# Editing a minibinder against a cytochrome c biogenesis protein

The target is a cytochrome c biogenesis protein from Burkholderiales, possibly a single domain of it.

Target sequence: MTTTVDSAGDADRLAALMVERCLAACVQVQQITAHYRWQAALHRDVEWRLTCKTAMDRVDALLAALAEEHPYDLPQLLVQTARAELRYAQWVNEQTRPPAQSLAGTRASKAASGSSGRPNR

Starting binder: QKYIFVLEFFPYSGGGGGYYSYYYKEVYEDNMKEMLIDFEEMIDDEEKKEKLKQYYYEYAEEMKKKPPEELWKVFREMYEKLEELLQ

In silico complex, binder last:
């Protein structure tokens, strides 16, 4: 299966996955063509660049997802911070919150009868 | 907050030029300086300002010791420390 490479489709699928899992607010996919000389010959290589915009607290999860979805040698990864206009940064943060945890706590047994007390800070 | 992270990678190629590794460090150094300025403007307390500068120098030294692929972690740790300082 993976020996027959549809790289554009695979890149697009990976980009969609990152957004669907709230790992990135936006993923841009660009086809890059490199022209260079090597050993007295001209070469042309085609690559796909994915550019993910995400929140600071989501980078670990994004990297883990990349390793899971692309377990082979990853090319050198650029991770950079950028100072962004406030509303844009807020939008990026809003789009990258971990998927909502609905009331996952069904630990709601009486074992939680509590010492009431202080709010958890 | 005003900072986002941008991740760039080439999952389906050999990618990665040696030329890029130098620019990682310069970008992070510039961003750390900007972060220092941003937080200094938000702090009135002189003791907190001194801690801010101390954290900056400590993390700047840590940045020198890390390989390029680890620099984002140093930046994040610094940011988290400075955020605590605003509390």
């Amino acid at each position: 299966m993976t020996t027959t490479v549809d790289s554009a489709g695979d890149a697009d699928r990976l980009a969609a996955l990152m957004v669907e899992r709230c790992l990135a607010a936006c993923v841009q996919v660009q086809q890059i063509t490199a022209h260079y000389r090597w050993q007295a010959a001209l070469h042309r290589d085609v690559e796909w660049r994915l550019t993910c915009k995400t929140a600071m607290d989501r980078v670990d999860a994004l990297l883990a997802a990349l390793a899971e979805e692309h377990p082979y040698d990853l090319p050198q990864l650029l991770v950079q911070t950028a100072r962004a206009e406030l509303r844009y940064a807020q939008w990026v943060n809003e789009q990258t919150r971990p998927p909502a945890q609905s009331l996952a706590g069904t630990r709601a047994s009486k074992a939680a009868s509590g010492s009431s007390g202080r709010p958890n800070r | 907050q005003k900072y986002i992270f941008v991740l760039e990678f080439f999952p389906y190629s050999g990618g990665g030029g040696g030329y890029y590794s130098y620019y990682y460090k310069e970008v992070y150094e510039d961003n750390m300086k900007e972060m220092l300025i941003d937080f200094e403007e938000m702090i009135d307390d002189e003791e907190k300002k001194e801690k801010l500068k101390q954290y900056y120098y400590e993390y700047a030294e840590e940045m020198k010791k890390k390989p390029p692929e680890e620099l984002w972690k140093v930046f994040r740790e610094m940011y988290e420390k400075l955020e605590e300082l605003l509390q």

All structures and outcomes here are computed predictions, untested by experiment.

## S13K/Y24W

With S13K/Y24W, the candidate is predicted to bind less well than the running best, which at this point is the starting design. The binder's loop residue S13 touches target E47, and Y24, in its first helix, rests on target L78. Lysine could pair with the glutamate and tryptophan could cover more of the leucine, but the candidate cannot be placed reliably, so neither idea can be checked. Both edits are dropped.

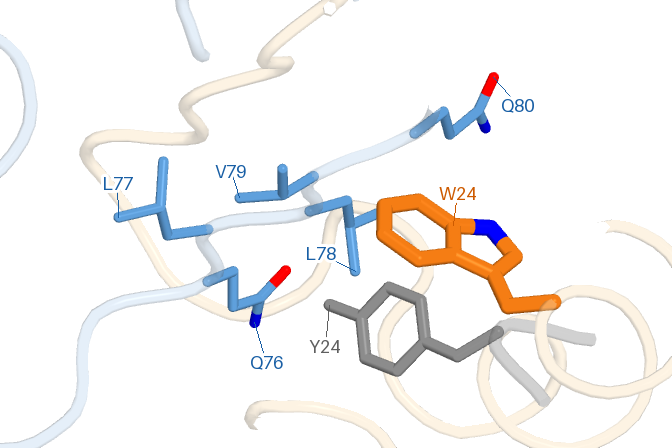
Y24W near target L78, V79 and Q80, with the old side chain gray, the new one orange and target residues blue. Dashes in these pictures mark polar contacts in a single prediction; only those that persist from model to model count as bonds in the text.

## Y3D/E8Y/G17N

Y3D/E8Y/G17N yields a binder predicted to grip the target far less firmly than the running best. In the binder's first strand, Y3 lies against target R83 and E8 forms a salt bridge with target R49; helical G17 only grazes target Q76. Losing an aromatic contact and a charge pair together may be costly, but no dependable structure emerges to show it. The starting design stays.

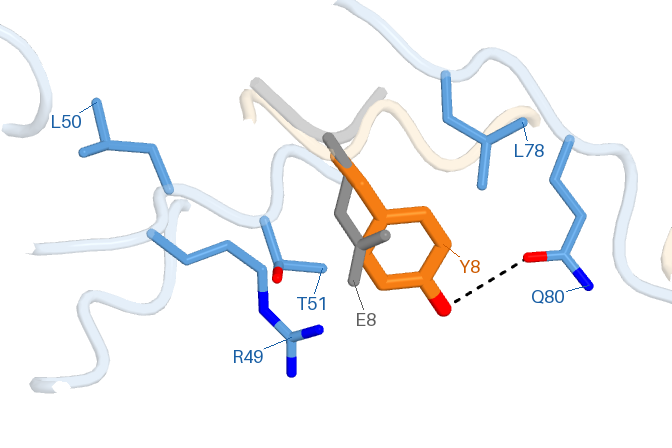
E8Y beside target R49, T51 and L78.

## F9L

The model suggests that F9L lowers affinity, and it is set aside. The binder's strand residue F9 reaches into a hydrophobic patch formed by target L14, L50, C52, L66 and L77. Leucine keeps the backbone hydrogen bond to L50 but no longer reaches L14 or C52. In these surroundings, the smaller side chain probably leaves space unfilled.

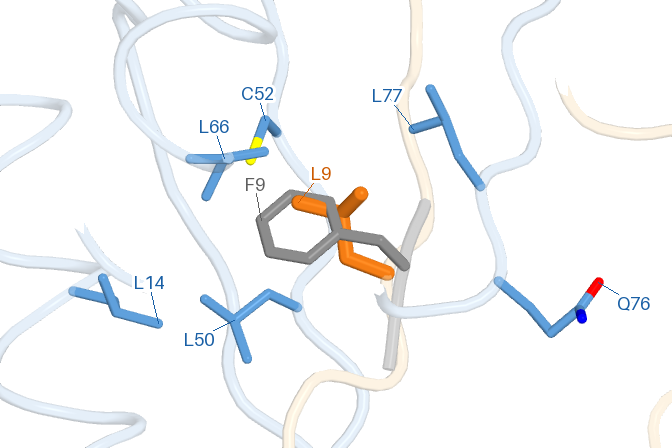
F9L among target L14, L50, C52, L66 and L77.

## I4L/F5L/Y28R

With I4L/F5L/Y28R, the candidate is predicted to fall far below the running best as a binder. On the binder's strand, I4 nestles against target Y88, A89 and V92, and F5 against target M56, V59 and V79. Helical Y28 hydrogen-bonds to the target backbone at V79 and Q80. The edits reshape two hydrophobic contacts and exchange a ring for a charge. With the binding mode unresolved, none can be singled out, and all are discarded.

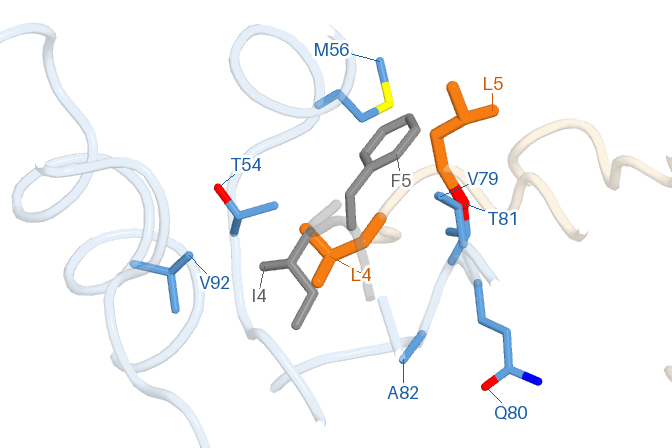
I4L/F5L near target M56, V79, A82 and V92.

## L7E/F9A/D38E

L7E/F9A/D38E is expected to weaken the grip greatly and is not kept. Binder L7 sits on the strand among target V59, L62, L63 and V79, where glutamate would bury a charge. Alanine removes the ring of binder F9, while helical D38E lengthens the acid paired with target R83. The two strand edits are plausible culprits, though the modelled complex is too uncertain to confirm this.

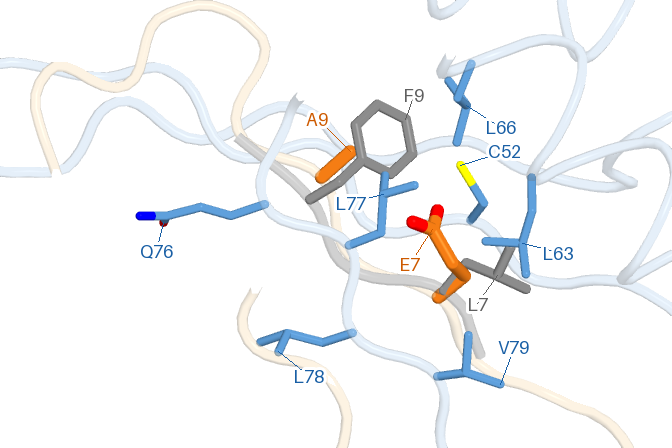
L7E/F9A near target C52, L63, L66 and V79.

## K2R/L7V/F9L/W72Y

The model suggests that K2R/L7V/F9L/W72Y raises affinity, making this the running best. Near the binder's N-terminus, R2 now lies against target R83 despite their like charges. V7, whose branched shape suits a strand, retains target L62 and V79, while L9 meets target L50, P75 and L77. In the binder's third helix, Y72 preserves tryptophan's hydrophobic contacts and adds a hydrogen bond to target D60.

Binder F10 also gains a backbone hydrogen bond to target Q76. Since F9L is unfavorable alone, its effect either depends on its neighbors or is outweighed by the other edits.

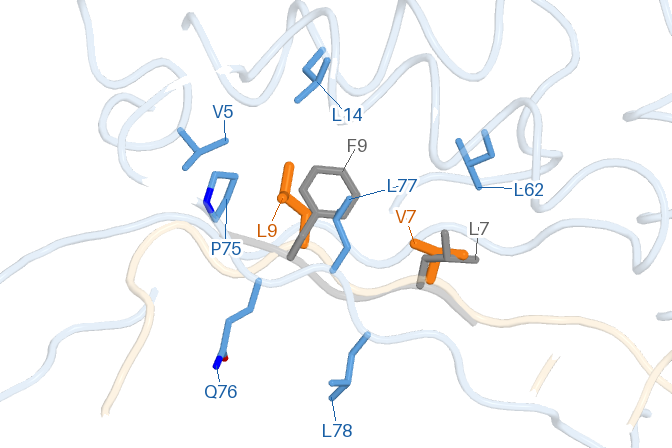
F9L and L7V near target L14, L62, P75 and L77.

## Y28S

With Y28S, the candidate is expected to rank below the running best as a binder. Binder Y28 extends from the first helix to hydrogen-bond with the backbone of target V79 and lie across Q80 and T81. Serine makes no lasting contact, presumably because its hydroxyl cannot span that distance and it has no ring to offer. Tyrosine is retained.

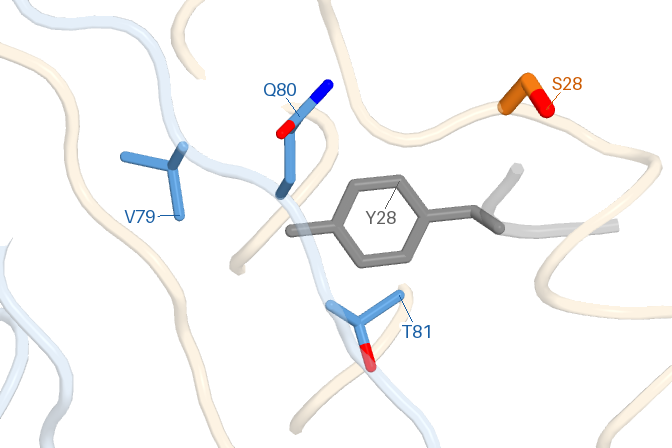
Y28S opposite target V79, Q80 and T81.

## Y12K

Y12K yields a binder predicted to hold the target more firmly than the running best, and it is carried forward. In the loop after the binder's strand, tyrosine only brushes target E47 and Q76, and lysine likewise only brushes E47. Direct contacts therefore explain little, although a positive charge near that glutamate may help.

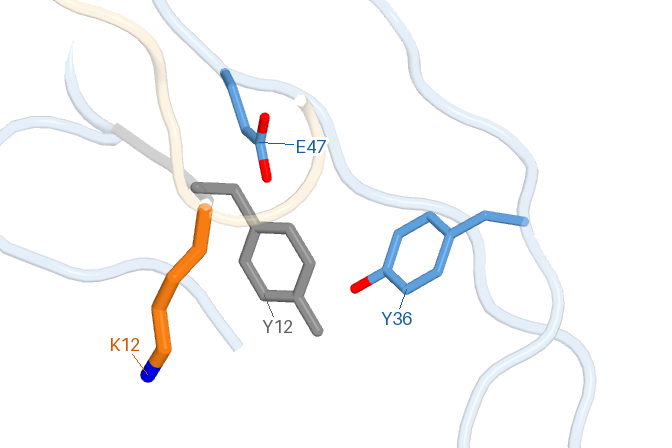
Y12K near target Y36 and E47.

## V7Y/P11V/S21T/E34Y

The model suggests that V7Y/P11V/S21T/E34Y leaves affinity much lower than before, so it is dropped. Binder Y7 extends to target C52, L66 and L77, and loop residue V11 adds a backbone hydrogen bond to target W48. In the first helix, T21 and Y34 meet target Q76 and R83, respectively. These added contacts do not explain the loss; crowding or an unsatisfied hydroxyl at position 7 is one possibility.

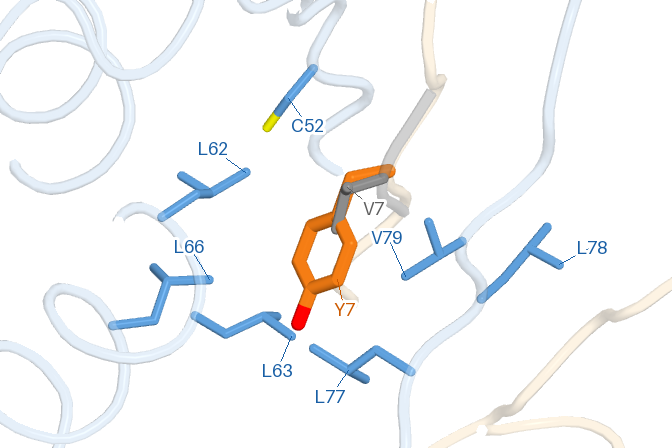
V7Y among target C52, L62, L63, L66 and L77.

## V7W/P11K/S21L/Y28H

With V7W/P11K/S21L/Y28H, the candidate ranks far below the running best in predicted binding, and it is discarded. Tryptophan brings great bulk to the site binder V7 occupies beside target L62, L63 and V79, and histidine shortens the reach of binder Y28. The loop also loses the rigid P11, while leucine replaces a serine with no persistent target contact. No trustworthy placement is available to separate these effects.

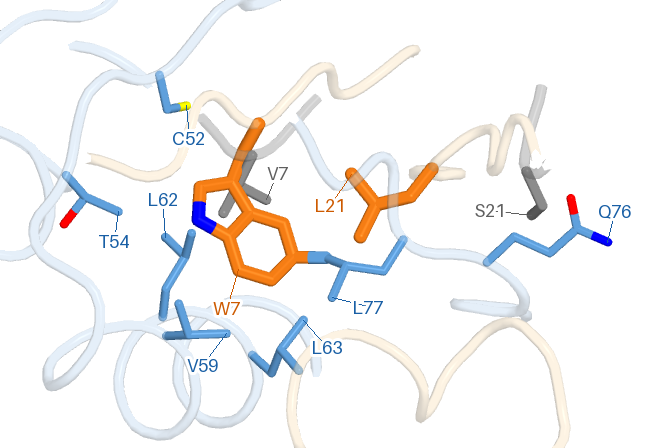
V7W and S21L with target L62, L63, Q76 and L77.

## Q1R/Y28M

Q1R/Y28M yields a binder expected to grip far more weakly, leaving the running best unchanged. The binder's terminal Q1 only skims target L86 and A89, and arginine finds no stable partner. Binder M28 still covers target Q80 and T81 but cannot make tyrosine's hydrogen bond to the V79 backbone. Together with Y28S, this suggests the bond matters, although Q1R may contribute.

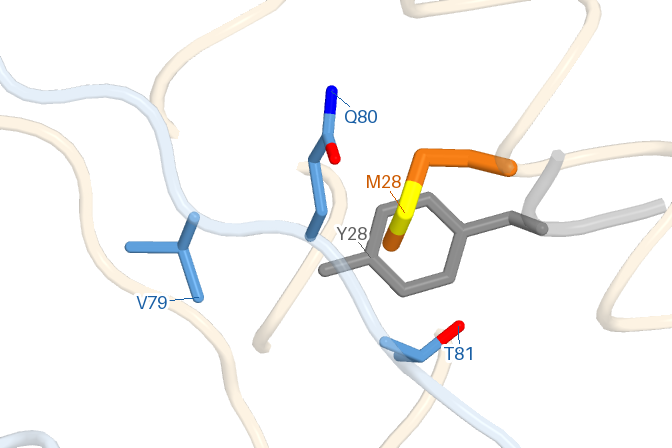
Y28M facing target V79, Q80 and T81.

## Q1N/V27N

The model suggests that Q1N/V27N increases affinity, and both edits join the running best. Binder N1 remains at the fringe of the interface. In the first helix, N27 trades valine's contact with target Q80 for a hydrogen bond to the target T81 backbone. Binder N31 loses its bond to that backbone, while binder I4 gains one to T81. This rearranged polar network may account for the gain, though neither edit is tried alone.

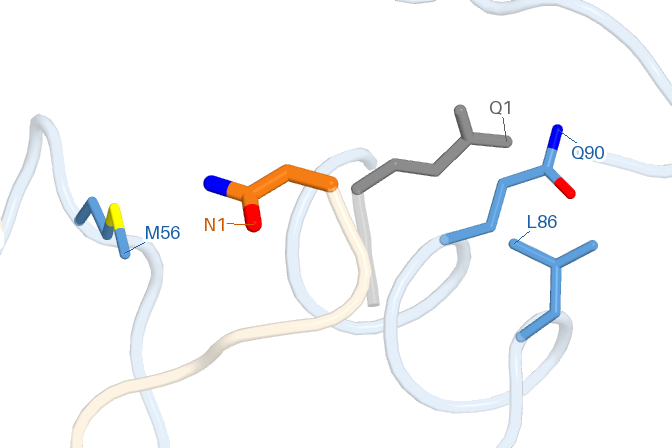
Q1N near target M56, L86 and Q90.

## E8F/E34D/F75Y/R76Y

With E8F/E34D/F75Y/R76Y, the candidate is predicted to bind far less well than the running best and is rejected. Binder F8 touches target T51 and L78 but forfeits the salt bridge to R49, and the shorter D34 recedes from target R83. In the third helix, Y75 keeps phenylalanine's contacts, whereas Y76 loses arginine's salt bridge to target D60 and its hydrogen bond to the M56 backbone. Giving up these polar interactions without side-chain replacements plausibly contributes.

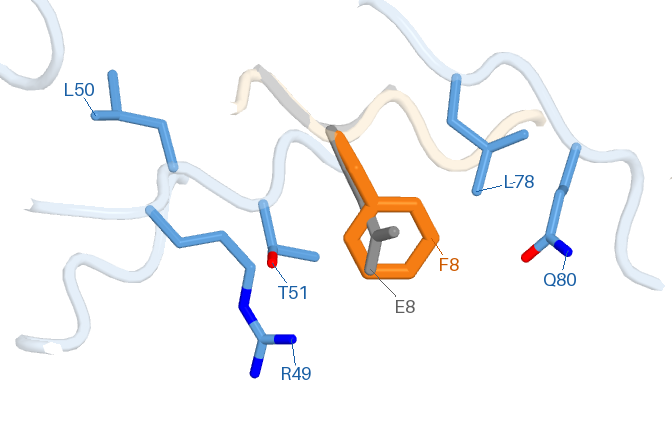
E8F alongside target R49, T51 and L78.

## V7M/K12L/R76Y/Y79I

V7M/K12L/R76Y/Y79I is predicted to loosen the grip considerably, so the running best stands. Binder M7 adds a contact with target L77, and I79, in the third helix, stays against target M56 as tyrosine does. However, binder L12 loses the charge and backbone hydrogen bond near target E47, and Y76 again gives up the pairing with target D60. Extra hydrophobic contact apparently fails to compensate.

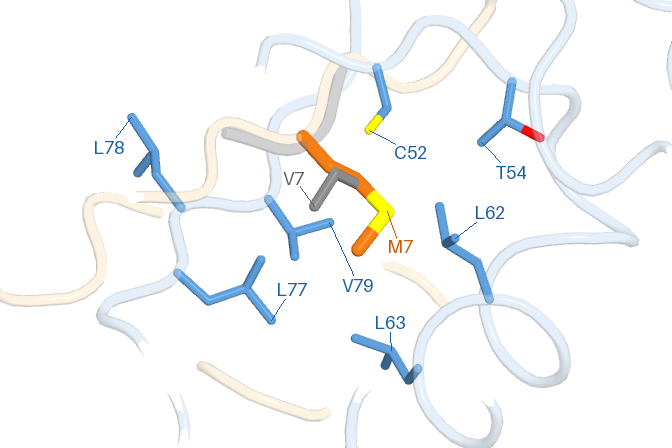
V7M among target L62, L63, L77 and V79.

## P11M/N27Y

The model suggests that P11M/N27Y reduces affinity, and neither edit is kept. Binder M11 spreads onto target D10, A11, L50 and P71 and makes a backbone hydrogen bond to W48. Binder Y27 still bonds to the target T81 backbone, but binder I4 loses its bond to T81. The contacts offer no clear explanation; proline's rigidity may help shape the loop.

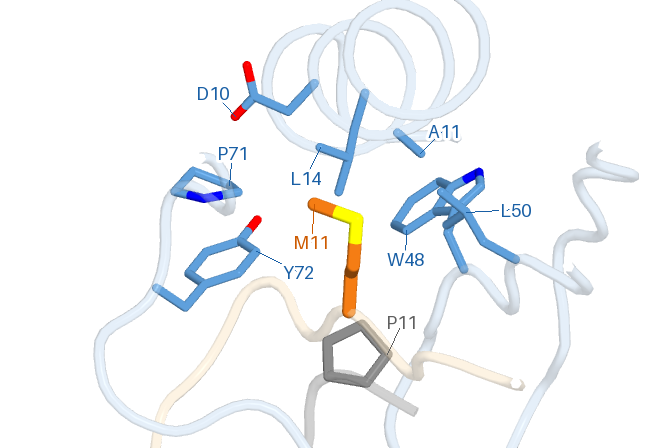
P11M near target D10, A11, W48, L50 and Y72.

## Y3S/I4D/K12I

With Y3S/I4D/K12I, the candidate is expected to sit far below the running best as a binder and is abandoned. Serine removes the binder's ring beside target M56 and R83, and isoleucine removes its charge near target E47. Aspartate would bring a charge to the nonpolar site of binder I4, against target Y88, A89 and V92. All three changes could hurt, but how this candidate docks is uncertain.

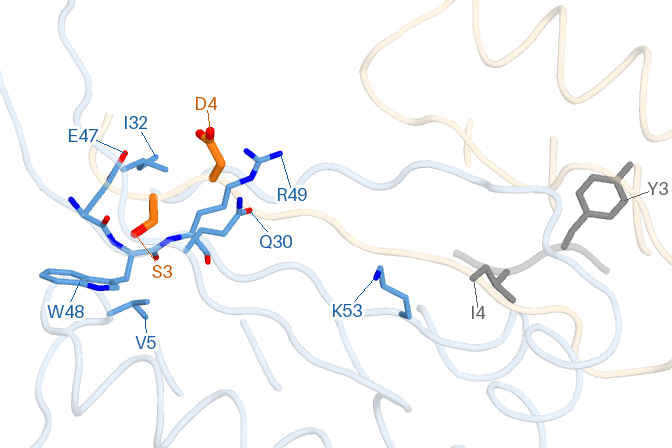
I4D and Y3S, with the variant laid onto the earlier design's pose and target E47, W48, R49 and K53 drawn.

## F5L/V7K/E34V

F5L/V7K/E34V yields a binder expected to hold on much less firmly than the running best, which remains in place. Binder L5 and V34 keep the same target partners as their predecessors. Binder K7, however, lies among target L62, L63 and L66, with no acidic partner. Burying that charge is the likeliest cost, consistent with the candidate carrying L7E, though neither edit is isolated.

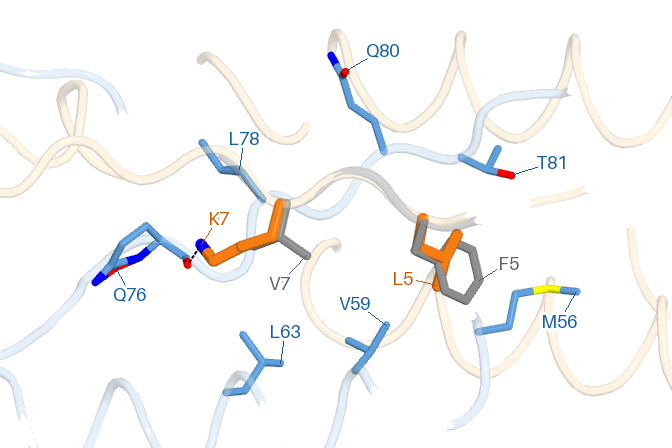
V7K and F5L near target M56, V59, L63 and T81.

## E8H/S13G/P68V

The model suggests that E8H/S13G/P68V raises affinity, and it becomes the running best. Binder H8 gives up the salt bridge to target R49 but hydrogen-bonds to target T51 and Q80, so that bridge appears replaceable. Binder G13 leaves target Y36 and may let the loop bend more freely. In the third helix, V68 reaches target L78, whereas proline has no sustained contact. The credit cannot be divided among them.

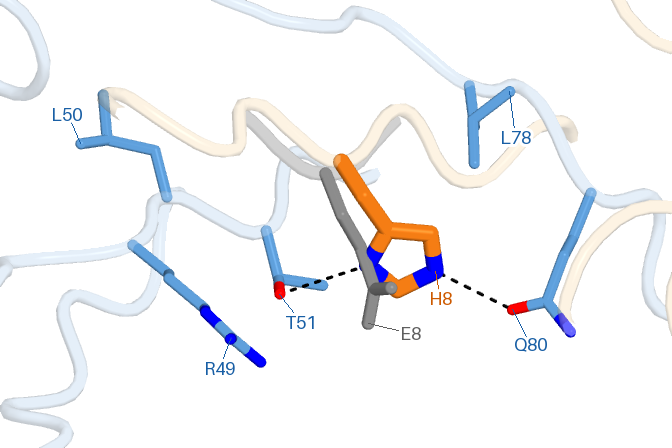
E8H between target R49, T51 and Q80.

## What the target wants from a binder

The overall best design carries Q1N/K2R/L7V/E8H/F9L/Y12K/S13G/V27N/P68V/W72Y. It is predicted to bind far better than the starting design, through a confidently modelled interface.

Final binder: NRYIFVVHLFPKGGGGGGYYSYYYKENYEDNMKEMLIDFEEMIDDEEKKEKLKQYYYEYAEEMKKKPVEELYKVFREMYEKLEELLQ

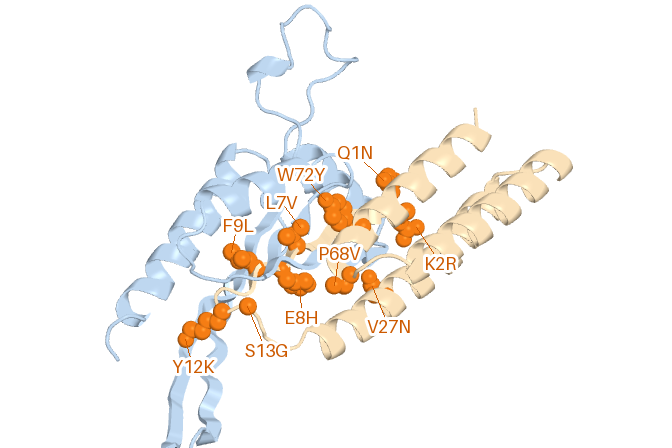
The whole final complex, with the target pale blue, the binder pale orange and side chains that differ from the start as orange spheres.

The predictions favor a binder strand, residues 4 to 10, that pairs through its backbone with target L50 to T54 on one side and Q76 to A82 on the other. Binder positions 4, 5, 7 and 9 suit hydrophobic side chains: isoleucine, phenylalanine, a compact valine, and leucine, the last favored only in combination with other edits. Position 8 faces more polar surroundings and accommodates a hydrogen-bonding histidine.

Around this strand, the models favor well-placed polar groups. Binder Y28 and N27 bond to the target backbone at V79 and T81, while binder Y72 and R76 engage target D60. Binder K12 ends up paired with target D45, and binder D38 with target R83. Binder F75 and Y79 cover target M56.

The predictions argue against charges at binder positions 4 and 7, large rings at 7, and replacing P11, Y28 or R76. Of these, only the Y28 preference rests on an isolated edit; the others are inferred from combinations. Throughout, matching the chemistry of each site appears to matter more than simply adding contact.